User: How does this nanobody sit on its target, a YbaK/EbsC Cys-tRNA(Pro) deacylase from Actinomycetes?
Target: MTDQQPSNPALDALAASGLDYRIVRHGRVNSLEEAAKARGVEPGRIVKSMVVKTGDTYGLVLVPGLRKISWPKFRAALGVNKAAMPQADEARELTGFERGTITPFGTKTKLPVIADSHIGPGEVSIGAGEHGVTALLDAQAMFDYLGARVIDVTDEE
Starting design: DVQLVESGGGLVQAGGSLRLSCAASGFAFFFKVMYWGRQAPGKGREWVSGISGSGNSTAYASSVKGRFTISRDNAKNTLYLQMNNLKPEDTALYYCVKVPKQDLDPSPLPPGDAYWGQGTQVTVSS

Structure prediction before any mutation:
């Protein structure tokens, strides 16, 4: 093992967090079902991290598989009139992660986190900054570490 | 439209306590680092305390550390400052502040794009 390999900032952040987690690495997957099989979890336990923008501020929303952001619920919960996902380039510049790899761990800019209340307790899978690299960890421990606000902000897909 | 409305100020004897509140609206409160600032008579505005959007991180000016506690209730979009062991030098107009910066300690408080409430007066008698 060489000491000179560049590190993944998400993996570095996870290692520094004190959380119990394990890393699952897998090849290309083309669906939520394939990802779930590769990670050994049910599809609804895959947590997607999505950058959201309202006004001149940004945050992350953690959304479980089989669900999508409900913009009406999101706007009501935050007391705002407008919200959307930013362009992919903007999200990448904020987080330091490419689309499909975004994670709340190790982002370039620290972002407040909203966790959808439908995630529920137990083990979840979350991205770790690279395609095919995921972390499995307890949802509540993750929320507590991130200071996440748990709110109902999704609808079924 | 951004609104910041402070309350809870008053006259108190030295050694006493007050709790300030700031009701916020017109922006995503949870997404913002929020601050308390103050302005004593004949002085400029100074930063007192800051708190991250989640409430997990806080910072304090050295003059108030250990005596003041900043907190927030994101369900009510409300910022708080618990002030204990008050001293006459704490006498000031206290402001809830929203700035573009996201540092917990923005000192000195930036001019320009800051939003300040109307303030709430705290007067500490000896």
């Amino acid at each position: 093992m060489t000491d000179q390999q560049p590190s993944n900032p998400a993996l570095d952040a996870l290692a520094a967090s004190g959380l119990d987690y394990r890393i699952v690495r897998h090849g290309r997957v083309n669906s939520l079902e394939e990802a779930a099989k590769a990670r050994g979890v049910e599809p609804g336990r895959i947590v997607k991290s999505m950058v959201v923008k309202t006004g001149d501020t940004y945050g992350l929303v953690l959304v479980p598989g089989l669900r999508k952001i409900s913009w009406p619920k999101f706007r009501a919960a935050l007391g705002v009139n407008k919200a959307a996902m930013p362009q992919a380039d903007e999200a990448r510049e904020l987080t330091g992660f490419e689309r499909g790899t975004i994670t709340p761990f190790g982002t370039k800019t620290k972002l407040p986190v909203i966790a959808d209340s439908h995630i529920g307790p137990g083990e979840v899978s979350i991205g770790a900054g690279e395609h095919g690299v995921t972390a499995l960890l307890d949802a509540q421990a993750m929320f507590d570490y991130l200071g996440a606000r748990v709110i109902d902000v999704t609808d079924e897909e | 439209d951004v609104q910041l409305v402070e309350s809870g100020g008053g006259l108190v004897q030295a050694g006493g306590s007050l709790r300030l509140s700031c009701a916020a609206s017109g922006f995503a409160f949870f997404f913002k680092v929020m601050y308390w600032g103050r302005q004593a008579p004949g002085k400029g505005r100074e930063w007192v305390s800051g708190i991250s959007g989640s409430g997990n991180s806080t910072a304090y000016a050295s003059s108030v550390k250990g005596r003041f506690t900043i907190s927030r209730d994101n369900a009510k979009n409300t910022l708080y400052l618990q002030m204990n062991n008050l001293k006459p030098e704490d006498t000031a107009l206290y402001y809830c502040v929203k700035v573009p910066k996201q540092d917990l300690d923005p000192s000195p408080l930036p001019p320009g794009d800051a939003y300040w409430g109307q303030g709430t007066q705290v007067t500490v008698s000896s």

Model: All structures and binding outcomes here are computed, not measured. Numbering runs sequentially along each chain, without an antibody scheme.

In the binder's CDR1, F31 lies in a largely hydrophobic target patch formed by V52, T54, T57, Y58, G59, F74, L78, P112 and I114. Neighboring F30 covers target P112, V113, I114 and R149, while A28 meets target L78 and K32 meets target T57. In CDR2, S54 rests against target G147, and the framework's N74 makes a backbone hydrogen bond to target R149.

User: What happens with A28P, K32Q, N56D and D103A together?

Model: A28 and K32 contact target L78 and T57, N56 grazes target D144 through G147, and D103 in CDR3 has no stable partner. The combination is expected to hurt. It yields no reliable pose, and no single swap can be blamed.

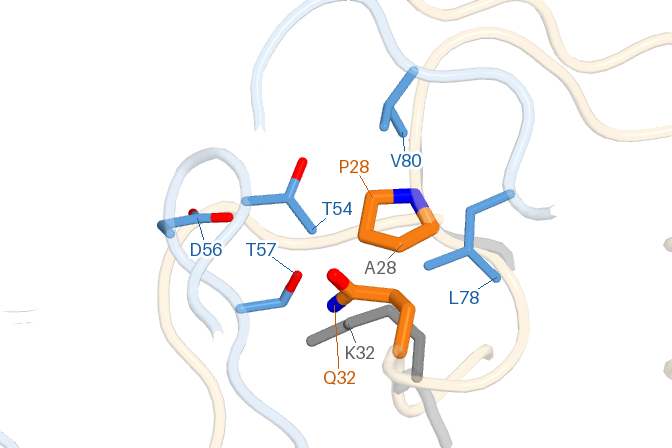
A28P and K32Q near target T57 and L78, with old side chains gray, new ones orange and target residues blue. Dashes in these pictures mark polar contacts in a single prediction; the description keeps to bonds found in a majority of the models.

User: And N56W alone?

Model: N56, in CDR2, only brushes target D144 through G147. This variant is predicted to bind more weakly, and its placement becomes uncertain. The bulky indole may be hard to accommodate in this version of the loop.

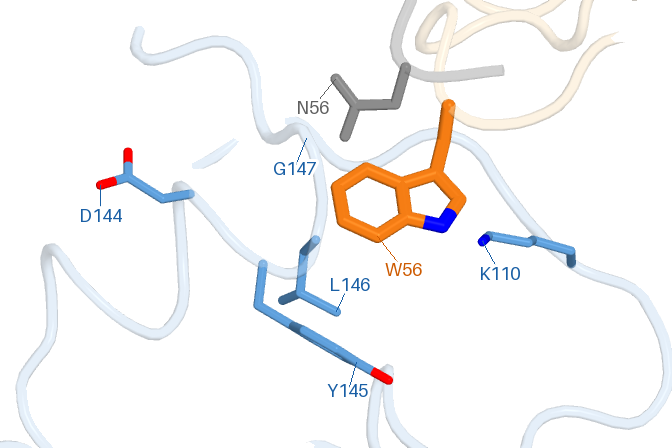
N56W beside target K110 and D144 through G147.

User: What about F27Y, F30L, F31L and S54G?

Model: F27 skims target L78 and V80, F30 and F31 cover the patch around target P112 and I114, and S54 meets target G147. Together the swaps are expected to hurt, leaving no dependable pose. Leucine may fill the patch less well than phenylalanine, though the effects cannot be separated.

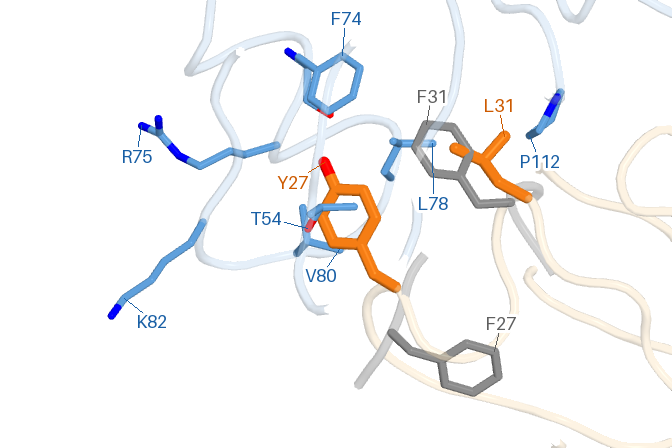
F31L and F27Y overlaid on the earlier pose, near target F74, L78, V80 and P112.

User: How does F27P fare?

Model: F27 has only light contact with target L78 and V80. With proline, the design is predicted to bind more weakly and has no clear placement. Losing the ring or constraining the backbone could unsettle CDR1.

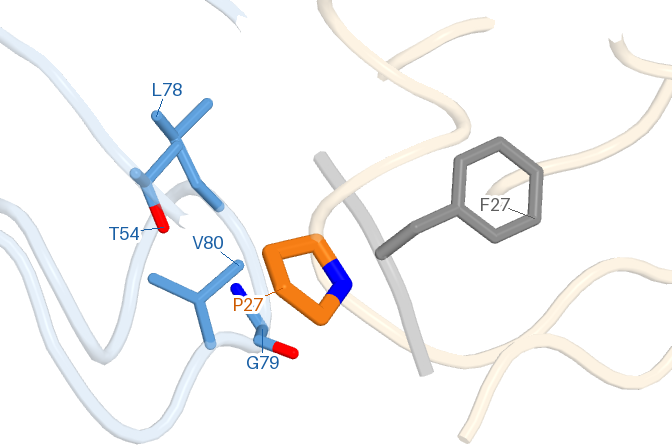
F27P overlaid on the earlier pose, near target L78, G79 and V80.

User: And F30N?

Model: F30 lies across target P112, V113, I114 and R149. The swap is expected to hurt. No trustworthy pose emerges, plausibly because a small polar amide cannot replace an aromatic ring on this mostly nonpolar surface.

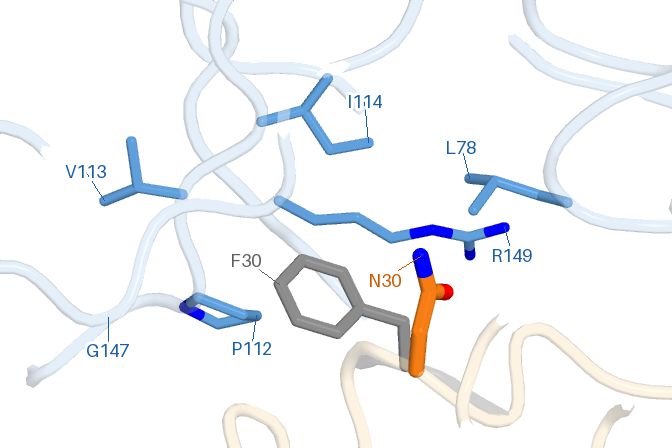
F30N overlaid on the earlier pose, near target P112, V113, I114 and R149.

User: What does K32S do?

Model: K32 leans against target T57. With serine, the nanobody is predicted to bind much more tightly, and this becomes the working design. S32 hardly reaches T57, so the gain probably comes from removing a long, charged side chain beside F31.

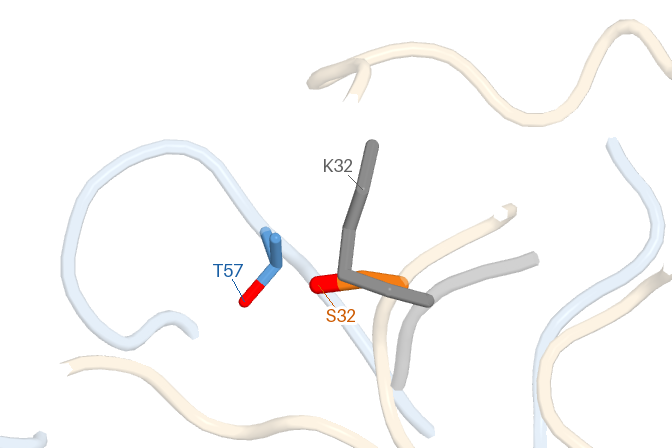
K32S beside target T57.

User: What does N56W do on that background?

Model: N56 now just brushes target G147. The swap is expected to hurt, so it is dropped. W56 does settle against G147, but that contact evidently does not pay for introducing the large ring on its own.

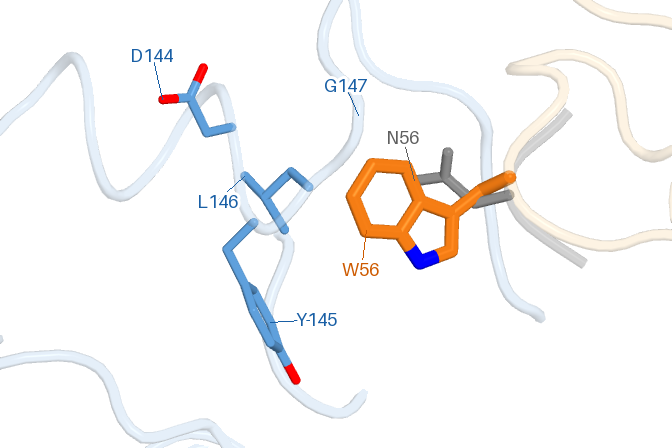
N56W near target D144, Y145, L146 and G147.

User: What about S52D, S54N, N56W and G112P together?

Model: The binder's S54 and N56 graze target G147, while its S52 and G112 have no lasting contact. This set is predicted to bind more tightly, and all four swaps enter the working design.

D52 forms a salt bridge with target K110, N54 lightly meets target K110, L146 and G147, and W56 spreads over target Y145, L146 and G147. The binder's P112, in CDR3, still has no partner. Since tryptophan alone is unfavorable, its new neighbors may help seat it, but this trial cannot divide the credit.

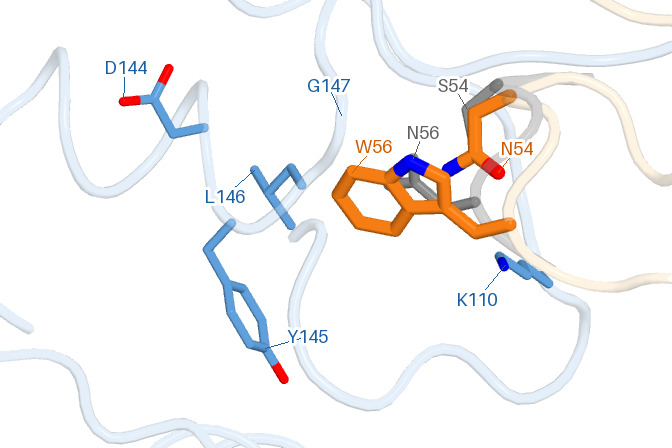
N56W and S54N near target K110, Y145, L146 and G147.

User: And F31W, D52E, W56D and D103A?

Model: F31 fills the hydrophobic patch, D52 pairs with target K110, W56 covers target Y145 through G147, and D103 skims target T109 and K110. These swaps are expected to hurt badly, and the pose becomes unreliable. Crowding at binder position 31 or loss of the ring at 56 could each contribute.

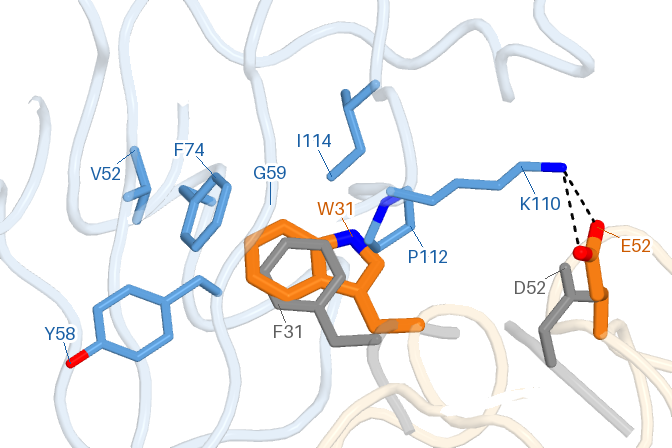
F31W and D52E near target Y58, F74, K110, P112 and I114.

User: How about G53S?

Model: G53, in CDR2, makes no consistent contact. Serine is expected to help and joins the working design. S53 rests on target P112, and the binder's N74 regains its backbone hydrogen bond to target R149. The binder's P100 and Q102 loosen from target D56 and T109, respectively. A small side chain probably fills a gap and may steady the loop.

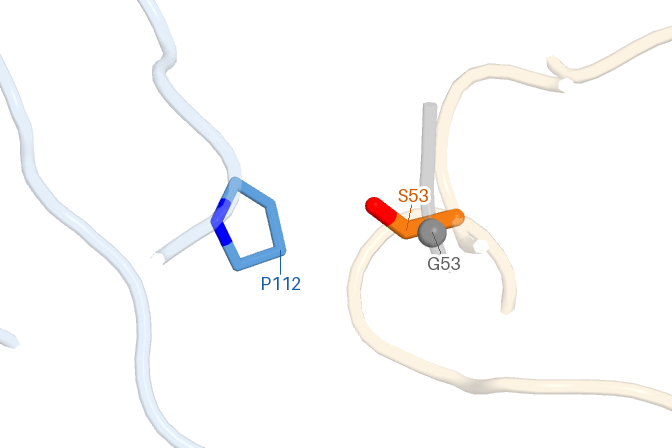
G53S beside target P112.

User: And P106E?

Model: P106, in CDR3, has no regular target partner. Predicted binding is essentially unchanged, so the working design keeps proline. Glutamate finds no partner either, consistent with a position outside the interface.

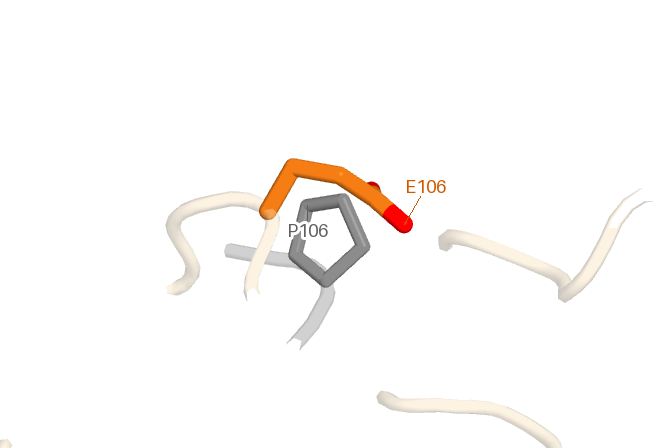
P106E, with no target residue close enough to draw.

User: What follows from F27T, F31H, P100Y and Q102L?

Model: F27 brushes target L78 through V80, F31 occupies the patch, and P100 grazes target D56. Q102 lies against target T57 and Y58, hydrogen bonding to the Y58 backbone. The variant is predicted to bind far more weakly, with no credible pose. Histidine brings polarity into the patch and leucine cannot make glutamine's hydrogen bond, though neither is tested alone.

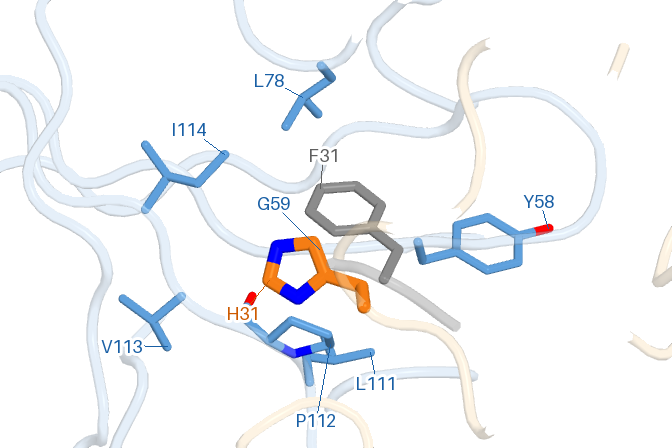
F31H overlaid on the earlier pose, near target Y58, L78, P112 and I114.

User: What if N54S restores the starting serine?

Model: The binder's N54 lightly touches target K110, L146 and G147. Reverting is expected to hurt a great deal. S54 keeps only a faint contact with K110. The binder's N74 no longer packs against target R149, and Q102 shifts from target T57 toward T109 and L111. Asparagine therefore seems to matter here, perhaps by holding CDR2 in a shape that seats the whole nanobody.

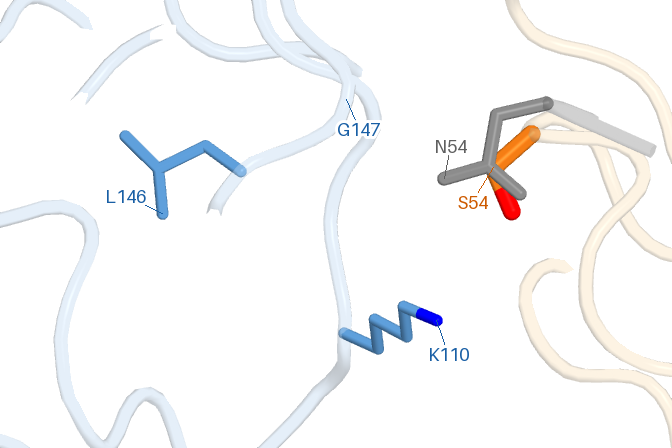
N54S near target K110, L146 and G147.

User: And S53E?

Model: S53 sits against target P112. Much weaker binding is predicted with glutamate. E53 still reaches P112, but the binder's W56 loses target Y145. A longer, charged side chain probably displaces CDR2 where serine fits comfortably.

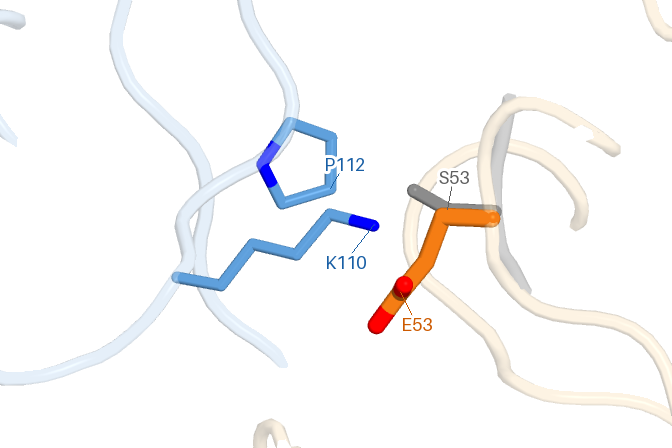
S53E near target K110 and P112.

User: What about S32Y, W56D, Q102W and D113N?

Model: S32 grazes target T57, W56 covers target Y145 through G147, Q102 engages target T57 and Y58, and D113 has no settled contact. The set is expected to hurt severely, and the complex cannot be placed with confidence. Large rings may crowd target T57 while W56's contact is lost, but the cause is unresolved.

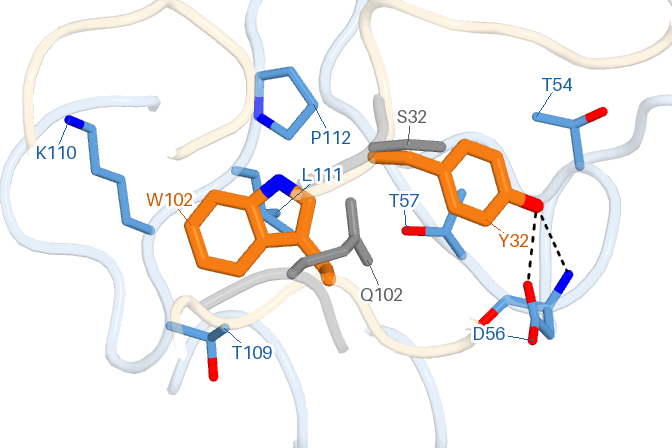
Q102W and S32Y near target D56, T57, T109 and K110.

User: How does F27I fare?

Model: F27 skims target L78, G79 and V80. The isoleucine variant is predicted to bind more weakly. I27 keeps those light contacts, but the binder's Q102 shifts from target T57 toward T109, and N74 stops packing against target R149. Local contacts do not explain this. Since proline is also unfavorable, the ring may support CDR1's shape.

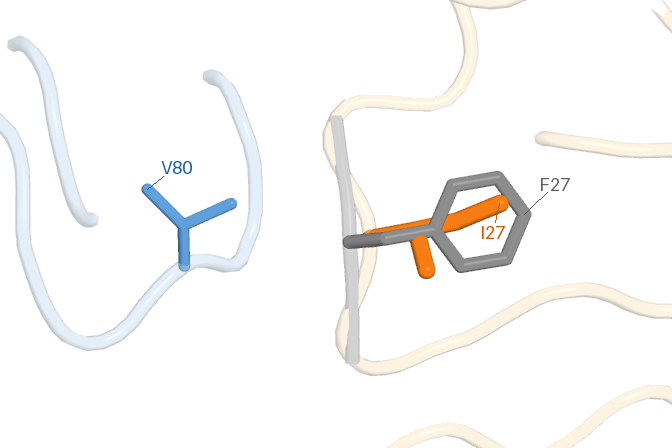
F27I near target V80.

User: Which design comes out best, and what does this target want?

Model: The best carries K32S, S52D, G53S, S54N, N56W and G112P. It has a confidently modelled interface and is predicted to bind far more tightly than the start.
Final design: DVQLVESGGGLVQAGGSLRLSCAASGFAFFFSVMYWGRQAPGKGREWVSGIDSNGWSTAYASSVKGRFTISRDNAKNTLYLQMNNLKPEDTALYYCVKVPKQDLDPSPLPPPDAYWGQGTQVTVSS

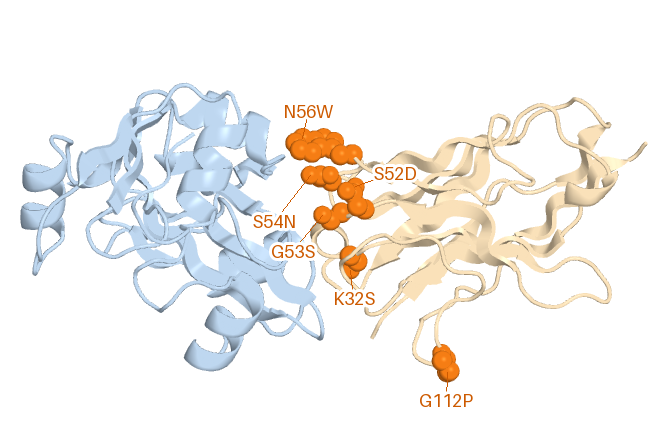
The whole final complex, with the target pale blue, the binder pale orange and side chains that differ from the start as orange spheres.

The predictions favor an aromatic core, with binder F31 in the patch around target F74, L78, P112 and I114, and F30 beside it reaching target R149. Every variant altering either fares worse, although F31 is never changed alone. Nearby, they favor keeping F27 and placing a small serine at binder position 32.

In CDR2, they favor serine at 53 against target P112 and asparagine at 54. W56 covers target Y145 through G147, but is favored only in combination, having arrived with D52, N54 and the binder's P112. Polar contacts complete the modelled interface: binder K98 forms a salt bridge with target D56, Q102 hydrogen bonds to the target Y58 backbone, and N74 bonds through its backbone to target R149.

The predictions argue against asparagine at binder position 30, long charged side chains at 32 or 53, returning 54 to serine, and adding tryptophan at 56 by itself.